Interviewer: The target is a putative Fis-like DNA-binding protein: MNTEALLRKVEPVTDSSEQNNLLTPSESSQTLRDSVEKALQNYFDHLDGQPVVDIYDMVLSEVEAPLLETVMKYTRDNQTKASIVLGLNRGTLRKKLKQYGML

The starting antibody Fv, its heavy (HC) and light (LC) chains each numbered sequentially, is: VH: EVQLVESGAEVKKPGSSVKVSCKASGDSFGEDIISWVRQAPGQGLEWMGGIIPGFDVTNYAQKFQGRVTITADESTSTAYMELSSLRSEDTAVYYCAREYEVYHEESGETIEDTVWGQGTTVTVSS VL: QSALTQPASVSGSLGQSVTISCTGSSSDMSDSAIISWYQQHPGKAPNLMIYDSIRISGVSNRFSGSKSGNTASLTISGLQAEDEADYYCSSSGENGTVVFGGGTKLTVL

The predicted pose of the binder on its target:
């Protein structure tokens, strides 16, 4: 099984220098961790006075939904195979898929 | 169509082992779940364990941990259940079952359906 | 022991409805558990009727499954003679193991 599409190996950013083998101007070669951080920074930067509440579940669902969708596509909608790839039991996977309207 | 054919009845002595085979027809043997369920005379169903052949992923009921070994051979589409250190209370019918995914049109969901082997009678007597 | 608890027997008259209960621990009956129902006629292998409260295709619409709290229920309406059988619930939980209930003998009067 290949999970590399979700967990790209990216060299640590130690200064303002760009990483030389993968970078594009804004987001290439970034880890998943870096992408989430950038998205949150952009979110906080554009609040326009809106209150900030309940972002924990919002952020986790923004990561979990594409994770489930991508793995389901990779396994051609086979839930048993997807459960193995994700390391979730079948019942847990069904519950999460229902949560996101993917079942 | 998916079918499961189990090996023939066995008569065994206490302390020995038995290995029951379960041959599957049809496609997708490696991606389905093959489970083993036994039923002692006049008793209920008892799950022993299962395997996903293509991933060689096994799970066992705690009661049988250490005595049961479930394996599969994808080249022959055959699963096996071996139970060691047999006792008279291991006398039972041993079923294999194949759990496979189907689209359920009425609900709009993908669910699992199950097909069962015919059962293998194992008698343990001195 | 540790099994899902079912009544040992239930009975009903032709045309009536019966409900078979299946009660387990909070872990065996969690939202992540898959509860299934099987029918077994004498001398035959079990047959899956209900998966996660969904009726298997080809199973009569007289059969329905539900779950509330730690109890799952199989309801059979419009009882017919061929419904006389043993019925088992099962739970497939988060640890990847399966447990069965003790079984319920349905007698159609």
């Amino acid at each position: 099984m290949n999970t590399e599409a979700l967990l790209r190996k990216v060299e640590p950013v130690t200064d303002s220098s760009e990483q030389n083998n993968l970078l594009t101007p804004s987001e290439s070669s970034q880890t998943l961790r870096d992408s989430v951080e950038k998205a949150l920074q952009n979110y906080f930067d554009h609040l326009d006075g809106q209150p900030v509440v309940d972002i924990y579940d919002m952020v986790l669902s923004e990561v979990e939904a594409p994770l489930l969708e991508t793995v389901m596509k990779y396994t051609r909608d086979n839930q048993t195979k997807a459960s193995i790839v994700l390391g979730l039991n079948r019942g847990t996977l069904r519950k999460k898929l229902k949560q996101y309207g993917m079942l | 169509e998916v079918q499961l054919v189990e090996s023939g009845a066995e008569v065994k002595k206490p302390g020995s082992s038995v290995k029951v085979s379960c041959k599957a027809s049809g496609d997708s043997f490696g991606e389905d779940i093959i489970s083993w369920v036994r039923q002692a005379p006049g008793q209920g169903l008892e799950w022993m364990g299962g395997i996903i052949p293509g991933f060689d992923v096994t799970n066992y009921a705690q009661k049988f941990q250490g005595r049961v070994t479930i394996t599969a051979d994808e080249s022959t589409s055959t699963a096996y259940m071996e139970l060691s250190s047999l006792r008279s209370e291991d006398t039972a019918v041993y079923y294999c079952a194949r759990e496979y995914e189907v689209y359920h049109e009425e609900s709009g969901e993908t669910i699992e359906d199950t097909v069962w082997g015919q059962g293998t009678t194992v008698t343990v007597s001195s | 022991q540790s099994a899902l608890t079912q009544p040992a027997s239930v009975s009903g008259s032709l045309g009536q409805s019966v409900t078979i209960s299946c009660t387990g621990s909070s872990s065996d009956m969690s939202d992540s558990a898959i509860i299934s129902w099987y029918q077994q006629h004498p001398g035959k292998a079990p047959n899956l009727m209900i998966y996660d409260s969904i009726r298997i295709s080809g199973v009569s619409n007289r059969f329905s499954g539900s779950k509330s709290g730690n109890t799952a229920s199989l309801t059979i309406s419009g009882l017919q003679a061929e419904d006389e059988a043993d019925y088992y619930c099962s739970s497939s939980g988060e640890n990847g193991t399966v447990v069965f209930g003790g079984g319920t003998k349905l007698t159609v009067l």

Designer: Every structure and binding outcome here is a prediction from a modeled interface, not a measurement.

Interviewer: The first candidate combines HC F55L, HC E109W and LC I34L. HC Phe55 rests against target Lys81 and Ile84, HC Glu109 forms a salt bridge with target Arg94 and touches Leu103, and LC Ile34 lies against target Arg90, Gly91 and Arg94. Frankly, is this bad news for binding?

Designer: Yes, predicted binding suffers badly. No reliable pose emerges. Losing the acid beside target Arg94 is a plausible cause, though the replacements aren't separated here.

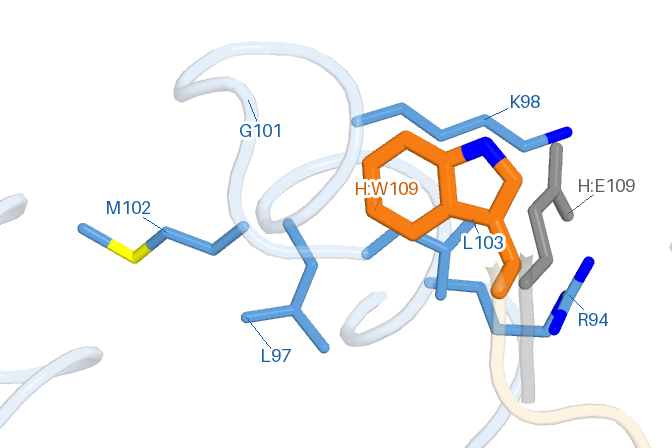
HC E109W overlaid on the parent's pose, with the old side chain gray, the new one orange, and target Arg94, Leu97, Lys98 and Leu103 among the residues in blue. The close-ups each come from a single predicted structure, whose polar contacts are dashed; some don't hold up in repeat predictions, and the text doesn't count them.

Interviewer: Next come HC E112R, LC S32E and LC N95T. HC Glu112 pairs with target Arg90 and hydrogen-bonds to Thr80. LC Ser32 grazes target Gly91, Thr92 and Lys95, and LC Asn95 grazes target Asn89. Should I worry about binding?

Designer: Yes, it is predicted to worsen. The binder's placement becomes uncertain. An arginine facing target Arg90 could turn attraction into repulsion, and the LC replacements may contribute.

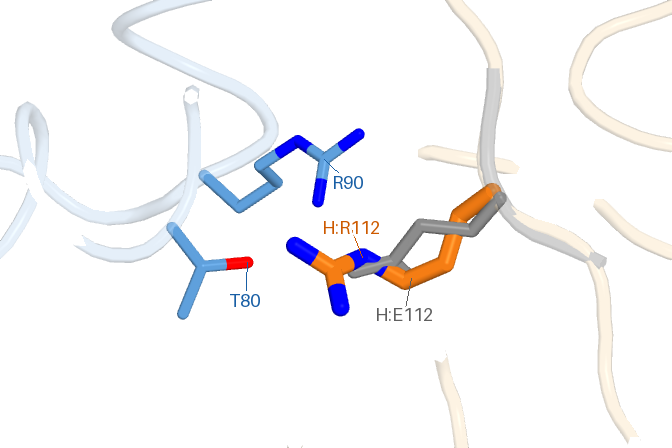
HC E112R overlaid on the parent's pose, beside target Thr80 and Arg90.

Interviewer: HC F55Y adds a hydroxyl to the CDR-H2 ring lying against target Lys81 and Ile84. Does binding improve over the parent?

Designer: No, predicted binding is on a par. Tyrosine keeps the same neighbors, which suggests that either ring serves in this pose. LC Tyr51 gains a hydrogen bond to target Arg90, but the parent stays.

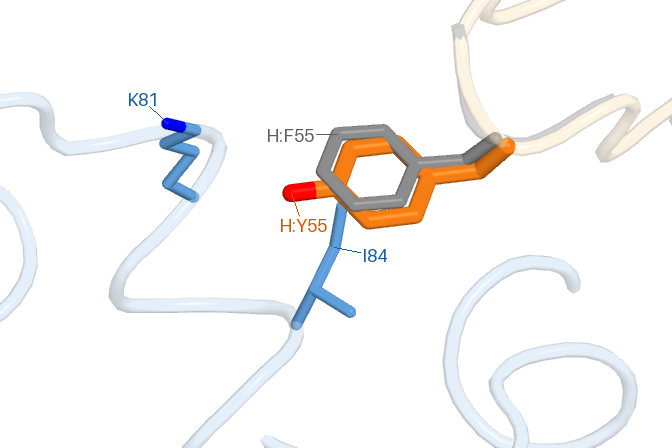
HC F55Y with target Lys81 and Ile84, the parent overlaid on the new pose.

Interviewer: HC E109D shortens the acid that meets target Arg94 and Leu103, while LC N95V replaces an asparagine brushing target Asn89. Do they confer better recognition?

Designer: No, modeled recognition is essentially unaffected, so neither is kept. Aspartate preserves the salt bridge and the packing, so length seems to matter little there. LC Val95 lightly touches target Thr80, Ser83, Leu88 and Arg90. Elsewhere, LC Ser32 and Tyr51 gain hydrogen bonds, while LC Ile34 loses its packing against target Arg94.

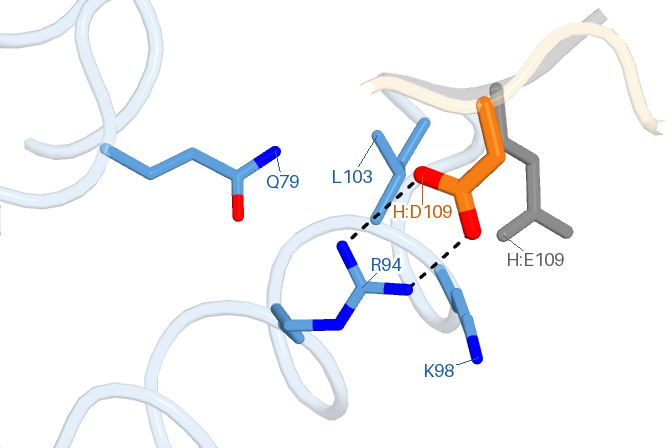
HC E109D with target Gln79, Arg94, Lys98 and Leu103.

Interviewer: LC G93L puts a side chain on a CDR-L3 glycine that just reaches target Asn89. Is that bad news?

Designer: No, the prediction is neutral, and the parent stands. Leucine also only skims target Asn89, although LC Glu94 now packs against that residue. The added bulk probably finds little surface to cover.

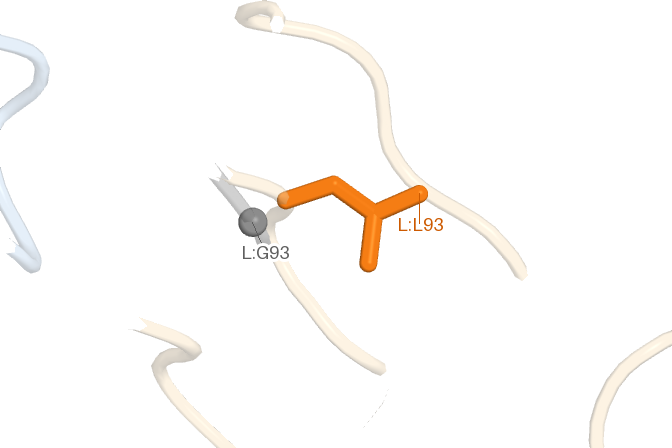
LC G93L, with no target residue close enough to draw.

Interviewer: Now take HC I33L with LC D52S, G93R and E94D. HC Ile33 grazes target Thr80, and LC Asp52 forms salt bridges with target Arg94 and Lys98. LC Gly93 sits by target Asn89, to which the LC Glu94 backbone hydrogen-bonds. I'm worried this might wreck binding. Should I be?

Designer: Yes, binding is expected to weaken. There is no dependable pose to inspect, but removing an acid and adding an arginine probably suits this positively charged surface poorly.

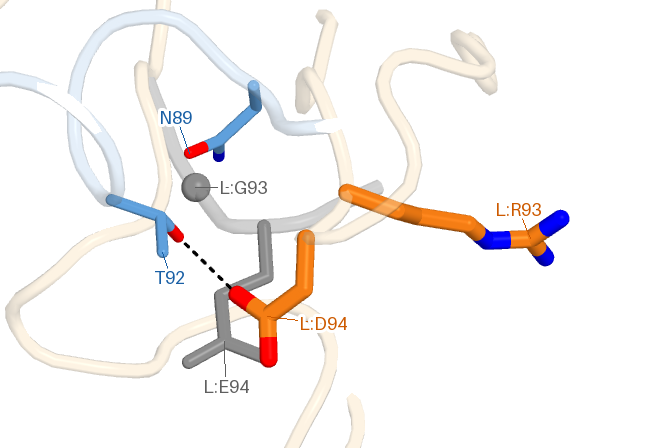
LC E94D and G93R with target Asn89 and Thr92.

Interviewer: HC E109R alone reverses the charge of the CDR-H3 residue contacting target Arg94 and Leu103. Compared with the parent, has binding improved?

Designer: No, predicted binding declines sharply, and the complex has no convincing arrangement. Glutamate and aspartate perform alike here, whereas arginine and the tryptophan-containing candidate fare much worse. I infer that this position needs a negative charge to face target Arg94.

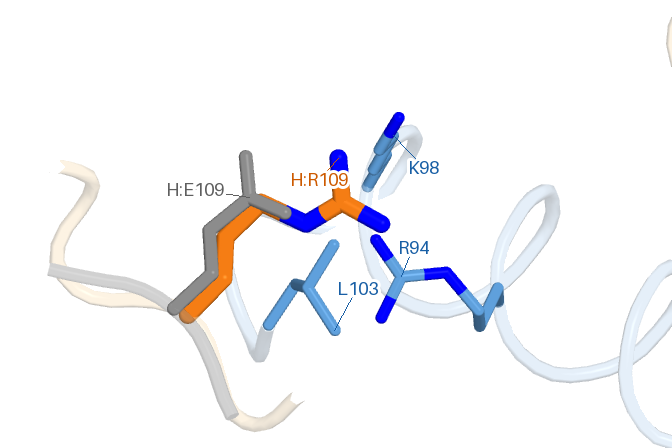
HC E109R overlaid on the parent's pose, near target Arg94, Lys98 and Leu103.

Interviewer: Next door, HC G108S replaces a glycine in faint contact with target Leu103. Does it improve recognition?

Designer: No, computed recognition is about the same, and glycine stays. Serine makes the same glancing contact, so this spot probably has room for a small side chain without rewarding it.

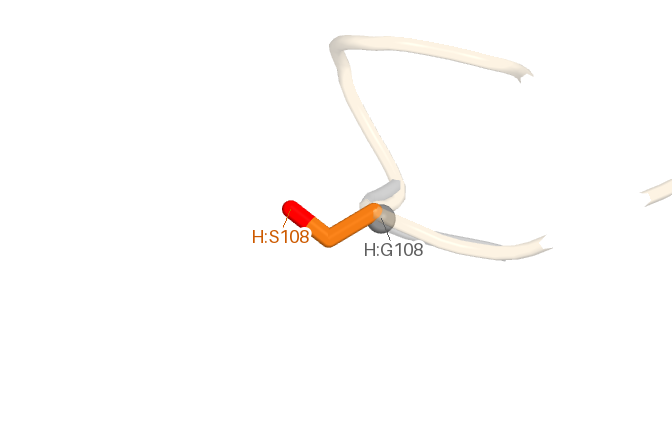
HC G108S with the parent overlaid on the new pose and no target residue close enough to draw.

Interviewer: Consider HC E31V with LC D31I, S32P and I34T. HC Glu31 skims target Asn78, Thr80 and Lys81. In CDR-L1, Asp31 leans on target Lys95, Ser32 brushes target Gly91, Thr92 and Lys95, and Ile34 covers target Arg90, Gly91 and Arg94. Honestly, is this bad for binding?

Designer: Yes, predicted binding suffers greatly, leaving no trustworthy pose. Acids near target lysines disappear, and proline may distort the loop by restricting its backbone. I can't assign the loss to any single replacement.

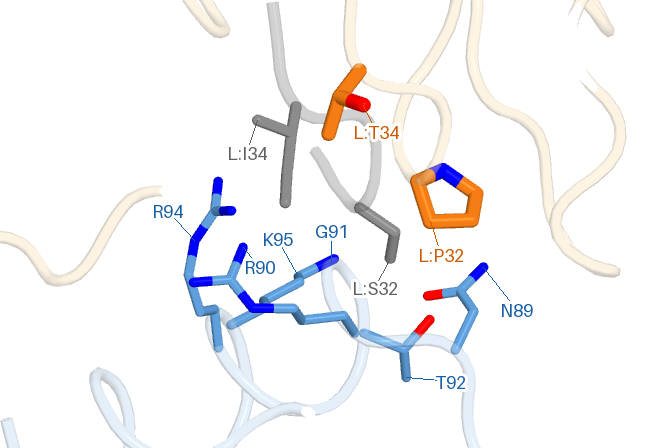
LC S32P and I34T with target Asn89, Arg90, Gly91, Thr92, Arg94 and Lys95.

Interviewer: LC E94L and N95V make CDR-L3 more hydrophobic. LC Glu94 bonds through its backbone to target Asn89, which LC Asn95 only grazes. Should I fear for binding?

Designer: No, they are predicted to enhance it, and this candidate becomes the parent. LC Leu94 only brushes target Asn89, but LC Val95 settles against target Arg90, and LC Ser32 hydrogen-bonds to target Asn89 and Gly91. Some CDR-L1 packing goes, as does the bridge from LC Asp52 to target Lys98. Valine may suit the hydrocarbon stretch of arginine. Yet LC N95V brings no gain alongside HC E109D, so LC Leu94 or the pairing may matter.

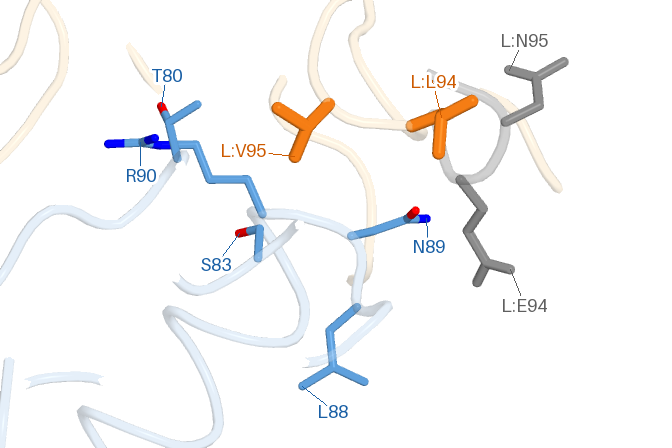
LC N95V and E94L with target Thr80, Ser83, Leu88, Asn89 and Arg90, the earlier binder overlaid on the new pose.

Interviewer: LC Y51D changes a framework tyrosine lightly touching target Arg90 and Arg94, and LC D52W replaces the CDR-L2 acid paired with that Arg94. Does this version bind better than the new parent?

Designer: No, modeled binding falls steeply, with no clear docking position. Tryptophan cannot make the salt bridge and may crowd the site. An acid one position earlier apparently doesn't compensate.

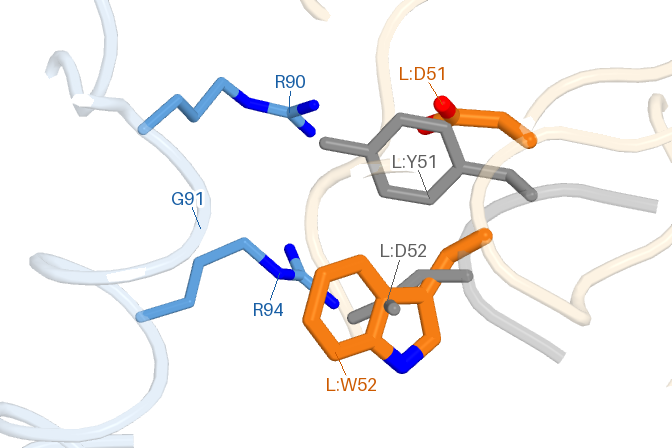
LC D52W and Y51D with target Arg90, Gly91 and Arg94.

Interviewer: HC E112W replaces the CDR-H3 glutamate that lies against target Arg90 and pairs with its charge. Does that confer improved recognition?

Designer: No, predicted recognition worsens, and the pose is uncertain. Tryptophan can stack against arginine, but that seems no substitute for the acid here. The decline in the candidate carrying HC E112R fits this reading.

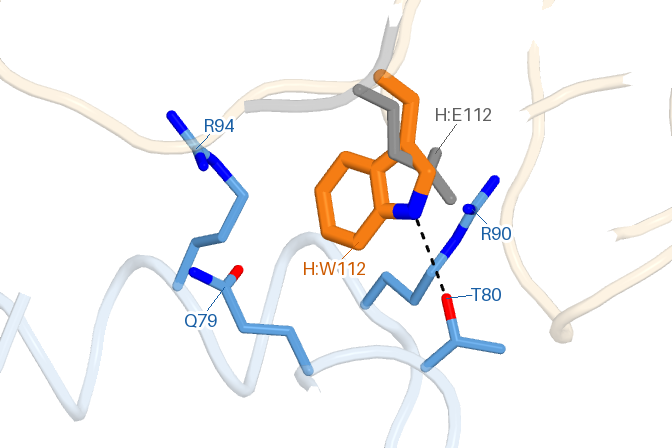
HC E112W with target Gln79, Thr80, Arg90 and Arg94.

Interviewer: Here are HC F55Y, HC H104N and LC G93L together. HC Phe55 contacts target Lys81 and Ile84, HC His104 has no lasting contact, and LC Gly93 skims target Asn89 and Arg90. Is it bad news?

Designer: No, good news: predicted binding rises, and all three carry forward. The pose shifts. HC Tyr55 hydrogen-bonds to target Asn78 and rests on Thr80, Lys81 and Ile84. LC Leu93 bonds backbone to backbone with target Asn89, while HC Asn104 makes no steady contact. HC Glu31 gains hydrogen bonds to target Thr80 and Arg90, and HC Val57 meets target Ile84, though HC Ile52 and Glu101 give up contacts along target residues 78 to 80.

HC F55Y and LC G93L are each neutral in the starting design, so the gain may depend on their combination, on HC H104N or on the altered CDR-L3.

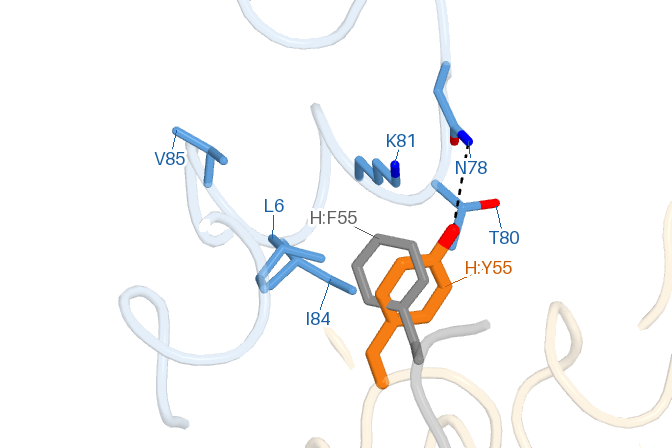
HC F55Y with target Leu6, Asn78, Thr80, Lys81, Ile84 and Val85.

Interviewer: Next are HC Y100R, T110I and I111L with LC Y51I. HC Tyr100 brushes target Arg90. HC Thr110 presses on target Arg94, which HC Ile111 grazes, and LC Tyr51 skims target Asn89, Gly91 and Arg94. Should I be worried?

Designer: Yes, binding is predicted to worsen severely. Without a credible pose I can only suggest causes: an added positive charge near target Arg90, or disturbed packing around target Arg94.

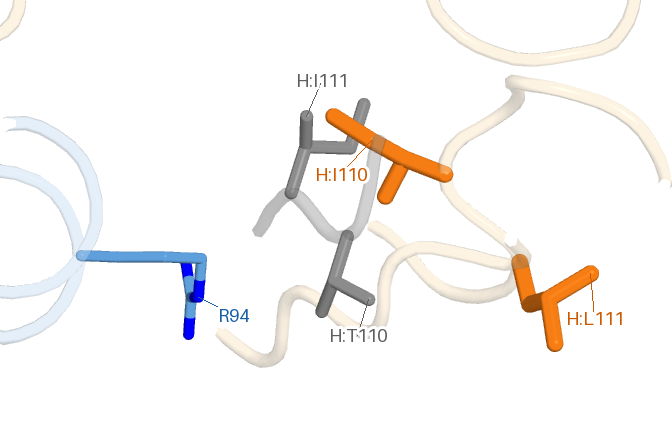
HC T110I and I111L overlaid on the parent's pose, beside target Arg94.

Interviewer: What about HC D32T and E101R? HC Asp32 now forms a salt bridge with target Arg90, and HC Glu101 pairs with target Arg90 and Arg94. Is binding better than the parent's?

Designer: No, computed binding declines. The binder shifts, leaving HC Thr32 without a stable partner, while HC Arg101 bonds to the backbone of target Arg76 and touches Asn78. HC Glu31 trades its hydrogen bonds for a salt bridge to target Lys81, and HC Tyr55 loses its bond to target Asn78. The new contacts probably don't repay the lost pairing with the target's arginines.

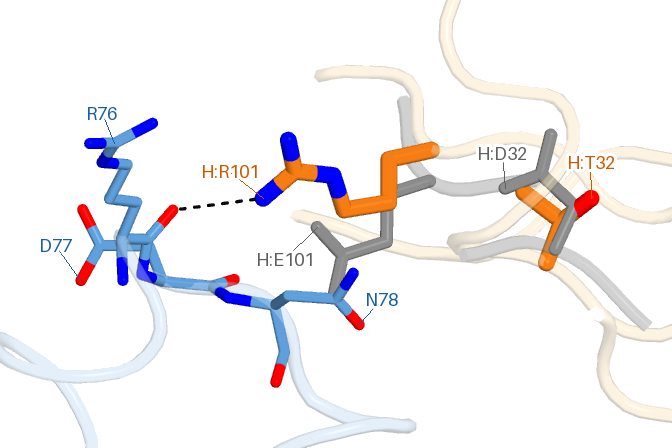
HC E101R and D32T with target Arg76, Asp77 and Asn78, the parent overlaid on the new pose.

Interviewer: LC D28L replaces a CDR-L1 aspartate that has no consistent contact with the target. Does it improve recognition?

Designer: Yes, predicted recognition improves, making this the parent. Leucine has no consistent contact either, so the contacts don't explain the gain.

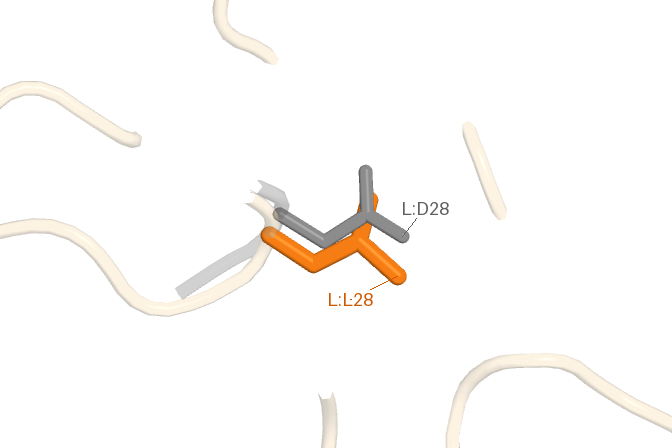
LC D28L, with no target residue near enough to show.

Interviewer: Take HC S28T and I33T with LC L93Y and G96A. Of the old residues, only LC Leu93 steadily engages the target, through its backbone bond to target Asn89. Straight answer: is this bad for binding?

Designer: No, predicted binding rises, and all four are kept. LC Tyr93 retains the backbone bond and lies against target Leu88, Thr92 and Lys96, while the other new residues make no lasting contact. Packing also appears between HC Glu31 and target Thr80, LC Ser32 and target Lys96, and LC Asp52 and target Lys95. The broad ring plausibly covers surface that leucine misses, but its effect isn't isolated.

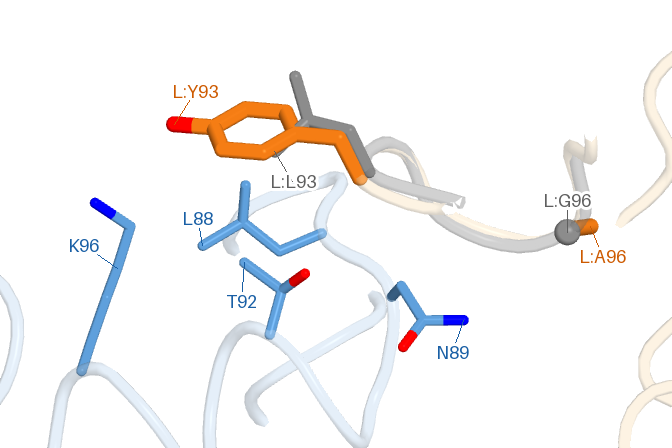
LC L93Y and G96A with target Leu88, Asn89, Thr92 and Lys96.

Interviewer: Which design is best overall?

Designer: That one, with far better predicted binding than the start. It carries HC S28T, I33T, F55Y and H104N, plus LC D28L, G93Y, E94L, N95V and G96A: VH: EVQLVESGAEVKKPGSSVKVSCKASGDTFGEDTISWVRQAPGQGLEWMGGIIPGYDVTNYAQKFQGRVTITADESTSTAYMELSSLRSEDTAVYYCAREYEVYNEESGETIEDTVWGQGTTVTVSS VL: QSALTQPASVSGSLGQSVTISCTGSSSLMSDSAIISWYQQHPGKAPNLMIYDSIRISGVSNRFSGSKSGNTASLTISGLQAEDEADYYCSSSYLVATVVFGGGTKLTVL

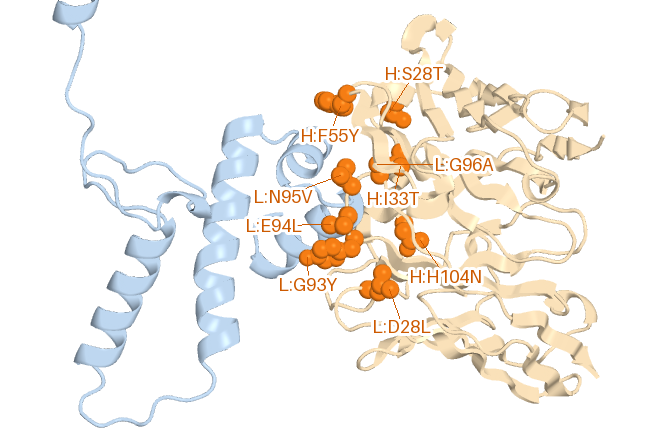
The whole final complex, with the target pale blue, the binder pale orange and side chains that differ from the start as orange spheres.

Interviewer: So what does this target want from a binder?

Designer: The predictions favor acids facing its basic helix. In the final model, HC Asp32, Glu101 and Glu112 pair with target Arg90, and both glutamates also reach target Arg94. HC Glu109 now meets target Lys98, and LC Asp52 meets target Lys95.

Beside those charges, they favor aromatic and aliphatic packing: HC Ile52, Tyr55 and Val57 around target Ile84, LC Val95 against target Ile84, Gly87 and Leu88, and LC Tyr93 across target Leu88, Thr92 and Lys96. Backbone hydrogen bonds from CDR-L1 and CDR-L3 suggest that loop shape matters too.

They disfavor arginine or tryptophan in place of the salt-bridging acids, most clearly at HC 109 and 112, where single replacements show the cost. Acids without a charged partner, such as LC Asp28 and Glu94, can give way to leucine, so the ones to preserve are those paired with the target's arginines and lysines.